# Minibinder replacements against a bacterial Fe2OG dioxygenase domain

The target was a bacterial Fe2OG dioxygenase domain-containing protein.

Target sequence: MTRAVSSPPAGWQLGRQGTGYEKRLLARGRWPLPFDVWLLRYRPGAGVPTHTDPVPGKRHYRLNVLLRRAEGGVFHCERTLWRRGRVVLFRPDQSLHRVTPVTHGTRYVLSVGWVLSAG

Starting binder sequence: QEEEEEEEEEVNEEALLEFLRDLASSDNSPAMRRSVFLFFKFVARLVSKALKLFEKYFGGGGDDDDDDDDDADDKLVRALIRFFLRELEEVERQ

Structure prediction before any mutation:
């Protein structure tokens, strides 16, 4: 059976337009489910305004793990599936969410996502 | 000023059950459910390893702007990729 996971390119990429955060793909695959794993970096000035990320005909689930805290860079989400400490599971396609601008330090997040067909 | 507190656990049981149902909807066989369970065990191990590696390469949470961030970032990313691939291979072997 061939591997369902490939190694991603090594470099950092810019995230959402106009936000200033950066992302680096660590892994992506299709088995047992379609998934992605990103490392996110928010340097001073980076943030994400309130938004959703709709995916027509599918449901988008995301697990975010706060690896390093900064001043500012606070994640807010109107609804979560589960949240405890540094870990939050939510629906970015349904729930308004944002990250306030980082003012000092650098925020790192491990982000694991699944885009699943509605059952 | 740092206002960090240990946050209360938040659980939306209905939404979480919907998520679990979505995970099973493409193939509801016992083998697929086992694979999904093993995959989430792998995700939990990845999270634990990422936290450990972050402490190793960036130190005890200090903020140091004159650090060589690109080198530390590369080491962290390579370590996470190696760990991820090794653990996924282990899950596939099971």
């Amino acid at each position: 059976m061939t591997r369902a996971v490939s190694s991603p390119p090594a470099g950092w990429q810019l995230g959402r337009q106009g936000t200033g955060y950066e992302k680096r793909l660590l892994a992506r695959g299709r088995w047992p489910l379609p998934f992605d794993v990103w490392l996110l970096r928010y340097r001073p000035g980076a943030g994400v305004p309130t938004h959703t990320d709709p995916v027509p005909g599918k449901r988008h689930y995301r697990l975010n793990v706060l690896l390093r805290r900064a001043e500012g860079g606070v994640f807010h989400c109107e609804r979560t599936l589960w949240r405890r400490g540094r870990v939050v599971l939510f629906r970015p396609d349904q729930s308004l969410h944002r990250v306030t601008p980082v003012t000092h330090g650098t925020r790192y997040v491990l982000s694991v996502g699944w885009v699943l067909s509605a059952g | 000023q740092e206002e960090e507190e240990e946050e209360e656990e938040e659980v939306n049981e209905e939404a979480l059950l919907e998520f679990l149902r979505d995970l099973a909807s493409s193939d509801n066989s016992p083998a697929m459910r086992r694979s999904v369970f093993l995959f989430f065990k792998f995700v939990a191990r990845l999270v634990s390893k990422a936290l450990k590696l972050f402490e190793k390469y960036f130190g005890g949470g200090g903020d140091d702007d004159d650090d060589d961030d690109d080198d530390a970032d590369d080491k962290l990313v390579r370590a996470l990729i190696r760990f991820f691939l090794r653990e996924l291979e282990e899950v596939e072997r099971q």

Every structure and every effect on binding described here came from computation rather than measurement.

## E4→D + F54→L + L80→A

This candidate ranked lower than the starting design and could not be placed on the target with confidence. Binder F54, in the second helix, had rested against target L67, R68 and Y108, while L80, in the third, met target L26. Shrinking both probably removed useful hydrophobic surface. The binder's loop residue E4 had no lasting contact to lose.

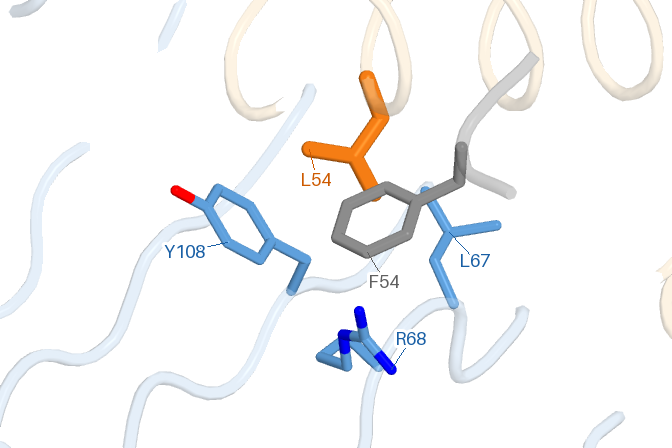
Binder F54→L near target L67, R68 and Y108, with the old side chain gray, the new one orange and target residues blue. Dashes in these pictures mark polar contacts in a single prediction; the text counts only contacts that most of the models share.

## L23→Y + S35→Y + F39→Y

The three tyrosines were predicted to be harmful, and no reliable binding arrangement emerged. Binder L23, in the first helix, had touched target L116. In the second helix, S35 lay against target W31, and F39 against target P32, F35 and W114. These largely nonpolar surroundings may have accommodated the added bulk or hydroxyl groups poorly.

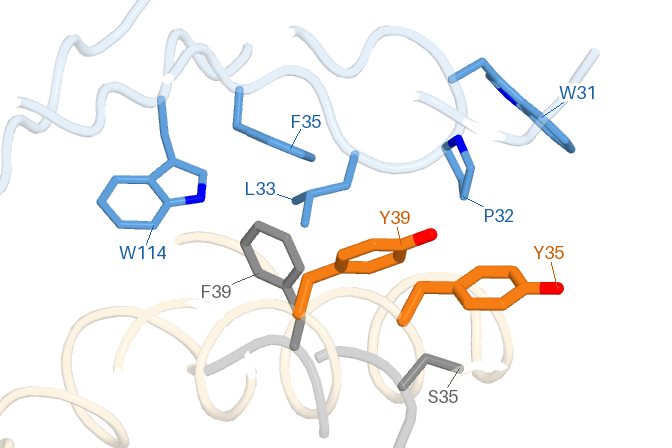
Binder S35→Y and F39→Y beside target W31, P32, L33, F35 and W114.

## E10→V + D63→G + L85→A

This candidate ranked about level with the starting design and was not kept. In the binder's short strand, V10 preserved the backbone hydrogen bond to target R83, and loop position 63 still only grazed target R68. The binder's third helix lost the contact between L85 and target V5 but gained one between V91 and target W31, possibly an even trade.

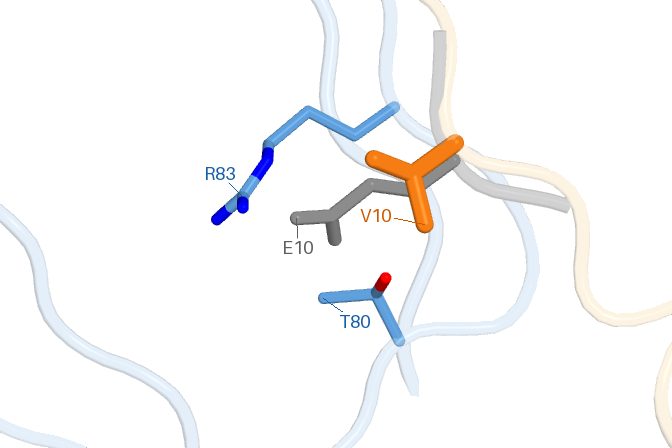
Binder E10→V with target T80 and R83.

## E9→G + E10→R + D74→N

These replacements were expected to hurt binding, and the binder's position became uncertain. Binder E9, just before the strand, had hydrogen-bonded to target W82 and leaned on W82 and R84, contacts that glycine has no side chain to reproduce. R10 added positive charge at the position paired with target R83, and N74 removed the charge behind a salt bridge to target R24. Any of these could have mattered.

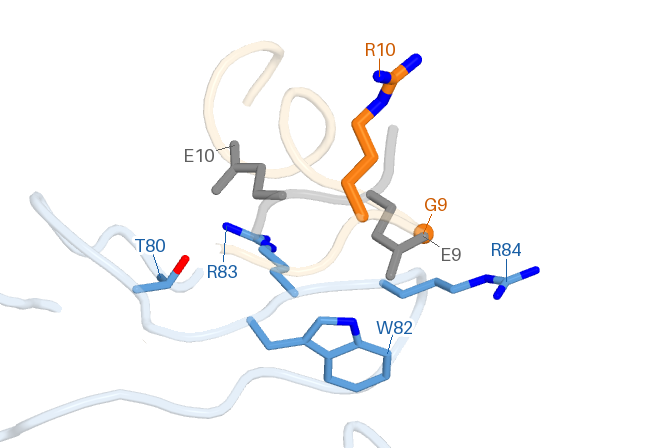
Binder E9→G and E10→R, overlaid on the earlier pose, near target T80, W82, R83 and R84.

## E10→P + F39→G + F40→M

The result was a poorer predicted binder with no dependable placement. Proline lacks an amide hydrogen and may have disturbed the pairing of binder position 10 with target R83. Glycine, which tends to destabilize helices, removed the ring that covered target P32, F35 and W114, and methionine replaced the neighboring ring against W114.

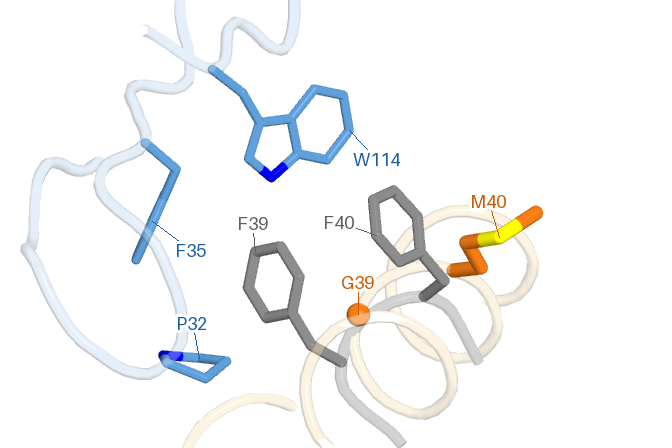
Binder F39→G and F40→M facing target P32, F35 and W114.

## E10→V + V91→F + E92→R

This candidate ranked far higher than the start and became the working design. Binder V10 retained the backbone bond to target R83, while F91 and R92, near the end of the third helix, made no persistent target contact. Elsewhere, binder E7 reached target G85, M32 reached P32, and F39 exchanged W114 for L33. Binder F19 no longer lay against target L89, nor D22 against Y61.

The contacts did not readily explain so large a gain. Valine favors strands and may have steadied the pairing, but it had already appeared in a candidate with no net benefit, so the credit stayed with the combination.

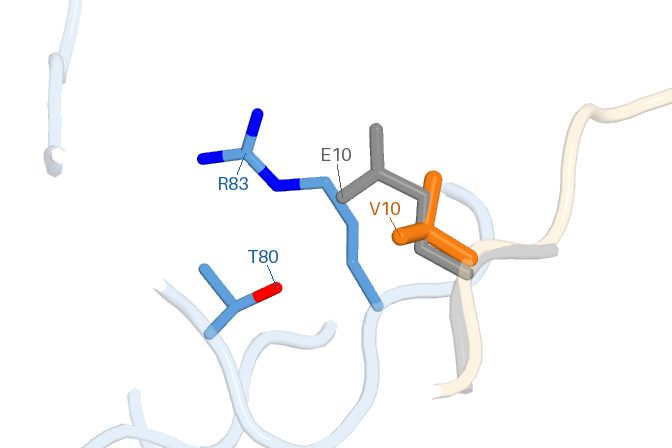
Binder position 10, changed from E to V, beside target T80 and R83.

## E8→Y + F40→V + L46→W

Against the new working design, this set was predicted to be very harmful, leaving the complex poorly defined. Binder E8 had only skimmed target R83, R84 and G85 from its loop. In the second helix, F40 had met target L33 and W114, and L46 had met L110. Valine may have left a gap at the former site, while tryptophan may have crowded the latter.

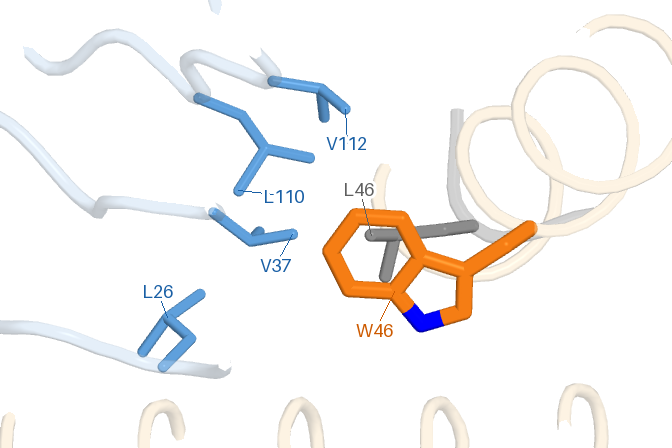
Binder L46→W among target L26, V37, L110 and V112.

## E7→R + D73→L + V77→D

This candidate ranked far lower despite several new contacts. In the binder's third helix, L73 kept contact with target Y108 and added W12, D77 formed a salt bridge with target R24, and F91 reached target W31. However, position 77 gave up target L39, and R7 merely brushed target R84 where E7 had rested on G85. Putting a charge on a nonpolar helix face may have cost more than the salt bridge returned.

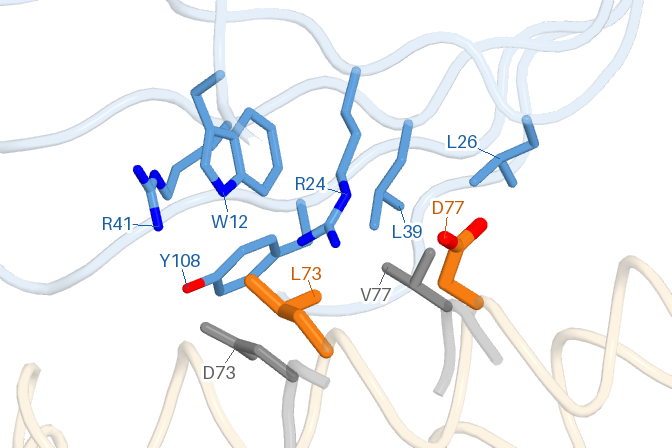
Binder D73→L and V77→D, with the old binder overlaid on the new pose, near target W12, R24, L26, L39, R41 and Y108.

## E9→I + S26→A

The pair was expected to hurt binding severely, and it yielded no trustworthy pose. Binder S26 sat in a loop without a regular target partner, so suspicion fell more on position 9. Isoleucine could supply bulk against target W82 and R84, but neither a side-chain hydrogen bond nor a negative charge to complement the nearby arginines.

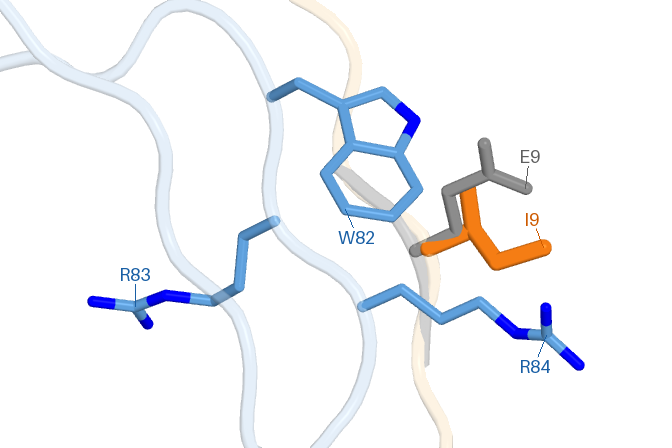
Binder E9→I next to target W82, R83 and R84.

## V10→A + F39→T

This was a much poorer predicted binder, whose placement remained unresolved. Alanine could in principle keep the backbone bond to target R83, though it favors strands less than valine does. Small, polar threonine was unlikely to cover target P32, L33 and F35 as binder F39 had.

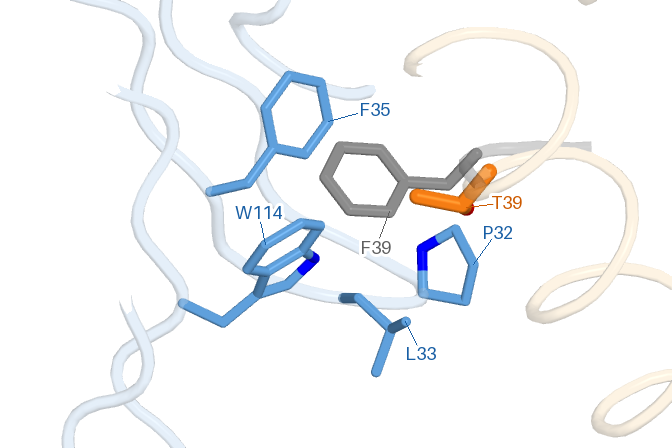
Binder F39→T with target P32, L33, F35 and W114.

## V43→R + D73→W

These replacements ranked far below the working design and gave no convincing complex. Binder V43, in the second helix, had faced target V112, a nonpolar setting likely to suit a long, charged arginine badly. Tryptophan also demanded much more room where binder D73 had adjoined target Y108.

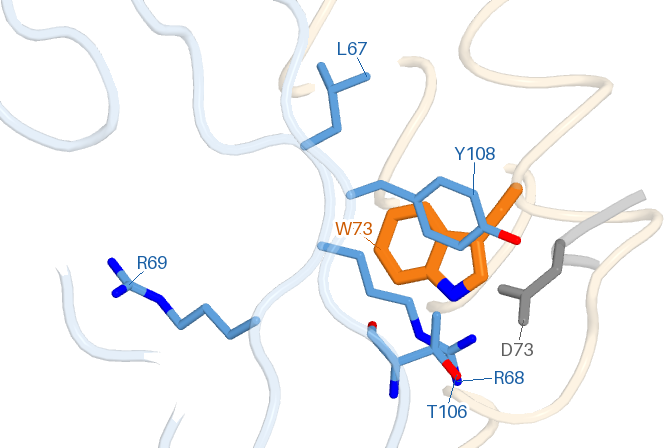
Binder D73→W, overlaid on the earlier pose, near target L67, R68, R69, T106 and Y108.

## A15→L + I81→E

This pair was predicted to be helpful and joined the working design. In the binder's first helix, L15 offered target L81 a larger hydrophobic partner than alanine had. In the third, E81 kept the contact with target L26 while lying along R24 and forming a salt bridge with it. Binder F54 lost touch with target R68.

Unlike the earlier D77, this acid reached R24 without surrendering its position's nonpolar contact. That may have helped, although its effect was not separated from that of L15.

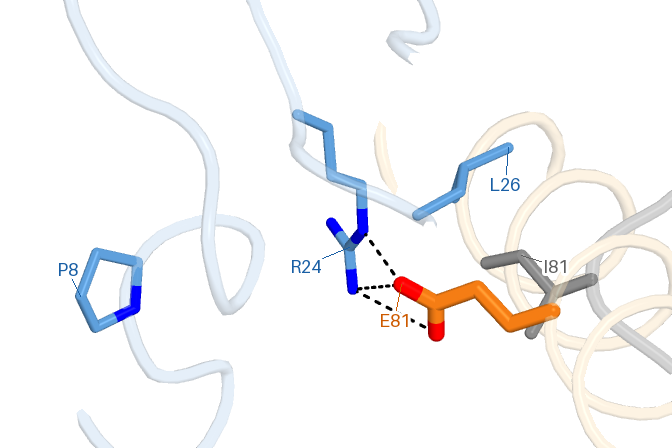
Binder I81→E beside target P8, R24 and L26.

## V10→S + L23→M

The candidate ranked much lower, even though both positions kept their partners. Binder S10 still bonded through its backbone to target R83, and M23 still touched target L116. Binder E18, however, lost its close fit against target R59 and its salt bridge to R91. A looser strand or first helix was conceivable, but the contacts only partly accounted for the drop.

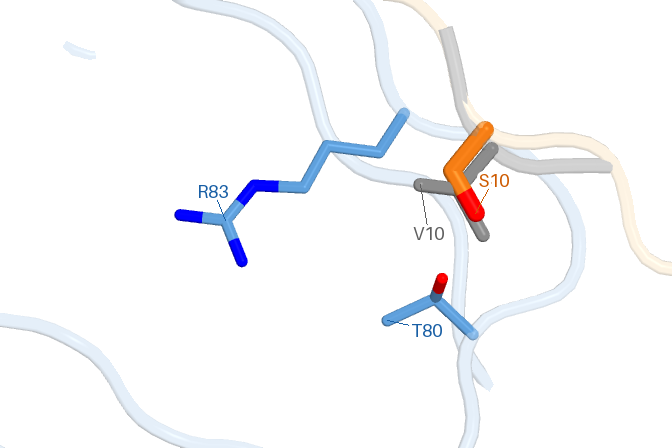
Binder V10→S with target T80 and R83.

## F19→Y + F39→L + D73→S

Together these were expected to hurt considerably, and the binder shifted on the target. In its first helix, Y19 stayed against target Y61 and W114 and hydrogen-bonded to W114, but left L81 and L116. Binder L39 traded target F35 for W114, and S73 touched target W12 instead of hydrogen-bonding to Y108.

Binder F54, F58 and D70 gained contacts with target R68, Y108 and R41, respectively. These apparently did not make up for the losses, which included binder E9's hold on target W82 and N12's backbone bond to target L81.

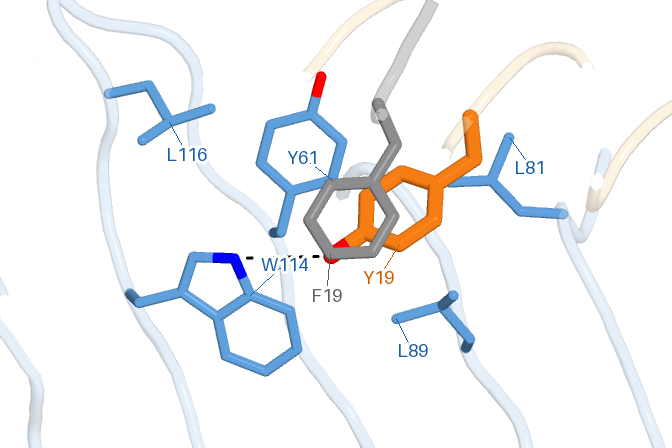
Binder F19→Y among target Y61, L81, L89, W114 and L116.

## E18→D + F40→W

Though chemically conservative, these replacements made a far poorer predicted binder that lacked a well-supported pose. From the first helix, binder E18 had formed salt bridges with target R59 and R91, which the shorter aspartate may have struggled to reach. Tryptophan at binder position 40 may also have been too large beside target W114.

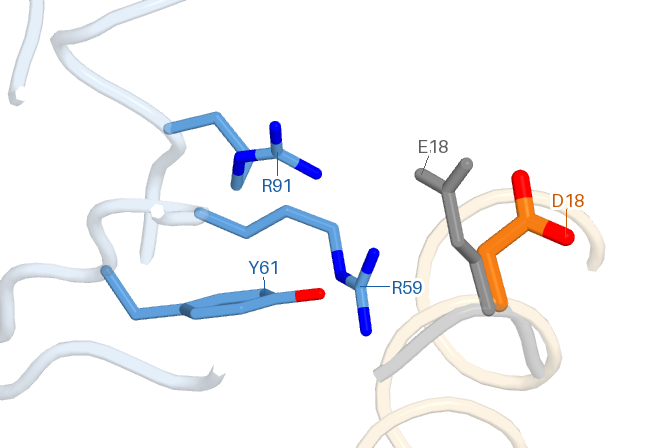
Binder E18→D near target R59, Y61 and R91.

## E13→P + L88→M

This candidate ranked higher and became the working design. Binder L88, in the third helix, had scarcely reached target A27, whereas the longer, flexible M88 settled against target F35. Binder F84 moved from target A27 to L110, which binder L46 no longer touched.

Position 13 had no sustained target contact before or after. Proline is often accommodated at the start of a helix and may have stiffened the junction after the binder's strand, so either replacement could have contributed.

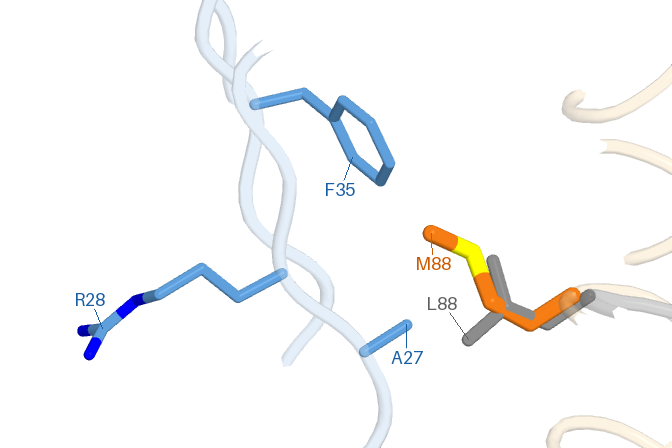
Binder L88→M with target A27, R28 and F35.

## E18→Y + F54→L + E55→M

The combination was predicted to be strongly harmful, and the pose moved. Binder Y18 lay against target L81, abandoning the salt bridges to R59 and R91. Binder L54 kept target L67 but swapped Y108 for R68, while position 55 remained without a stable partner.

Binder V10 and N12 lost their backbone bonds to target R83 and L81, and E9 lost its hydrogen bond to W82. New contacts from binder N12, L15 and F39 to target W82, L89 and W114, respectively, seemed a poor substitute.

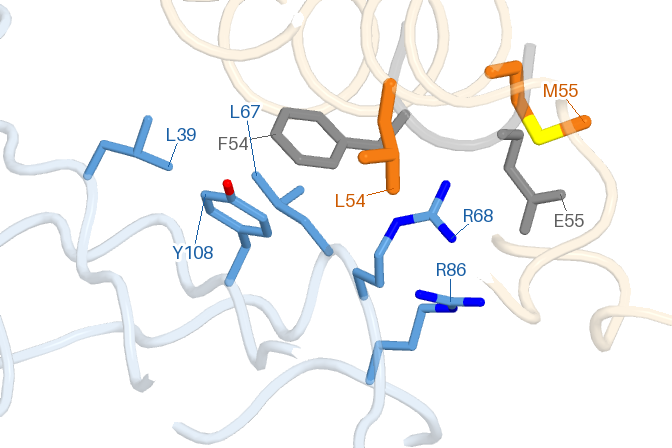
Binder F54→L and E55→M near target L39, L67, R68, R86 and Y108.

## E9→D + N12→Y + S35→F

This candidate ranked far lower and also sat differently on the target. Neither D9 nor Y12 held a steady contact, so the binder lost its links from those positions to target W82, R84 and L81. Binder E18 also parted from target R59 and R91. In the second helix, F35 kept target P32 and added L33, and F39 gained W114, but this extra hydrophobic contact apparently could not offset the detachment around the strand.

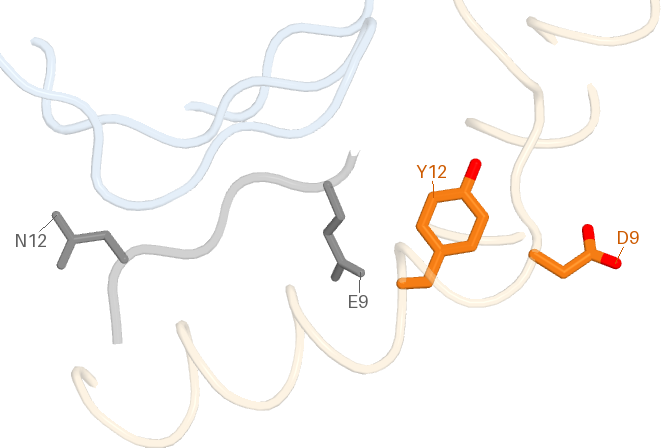
Binder E9→D and N12→Y, with the old binder overlaid on the new pose.

## The final design

The best design overall carried E10→V + V91→F + E92→R, then A15→L + I81→E, then E13→P + L88→M. It ranked far higher than the start, and its interface was modelled with confidence.

Final binder sequence: QEEEEEEEEVVNPELLLEFLRDLASSDNSPAMRRSVFLFFKFVARLVSKALKLFEKYFGGGGDDDDDDDDDADDKLVRALERFFLREMEEFRRQ

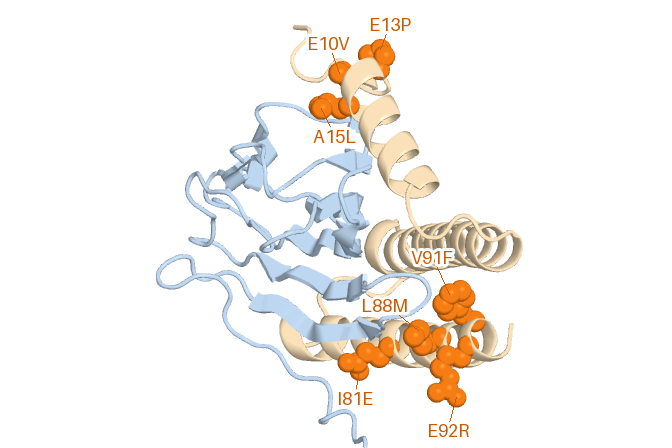
The whole final complex, with the target pale blue, the binder pale orange and side chains that differ from the start as orange spheres.

## What the predictions favored for this target

Replacements were always tested in groups, so these preferences remained inferences.

The predictions favored a short binder strand paired with the target's, through backbone bonds from V10 to target R83 and from N12 to target L81, with glutamate at position 9 holding target W82. In the first helix, they favored leucine at 15 against target L81 and phenylalanine at 19 among target Y61, L81, W114 and L116. Binder acids E18 and D22 engaged target R59, with E18 also reaching R91.

The second helix needed a nonpolar face. Binder F39 covered target P32, L33 and F35, F40 met W114, V43 met V112, and F54 met L67 and Y108. In the third helix, binder V77, L80, F84 and M88 spread over target L39, L26, V37, L110 and F35, while D73 hydrogen-bonded to Y108 and E81 paired with R24.

The predictions disfavored candidates that shortened or removed the acids at binder positions 9 and 18, replaced the phenylalanines at 19, 39, 40 or 54, or put charge at 43 or 77. Added bulk or a new salt bridge was no guarantee of better predicted binding, and every candidate that shifted the pose and loosened the strand's contacts ranked far lower.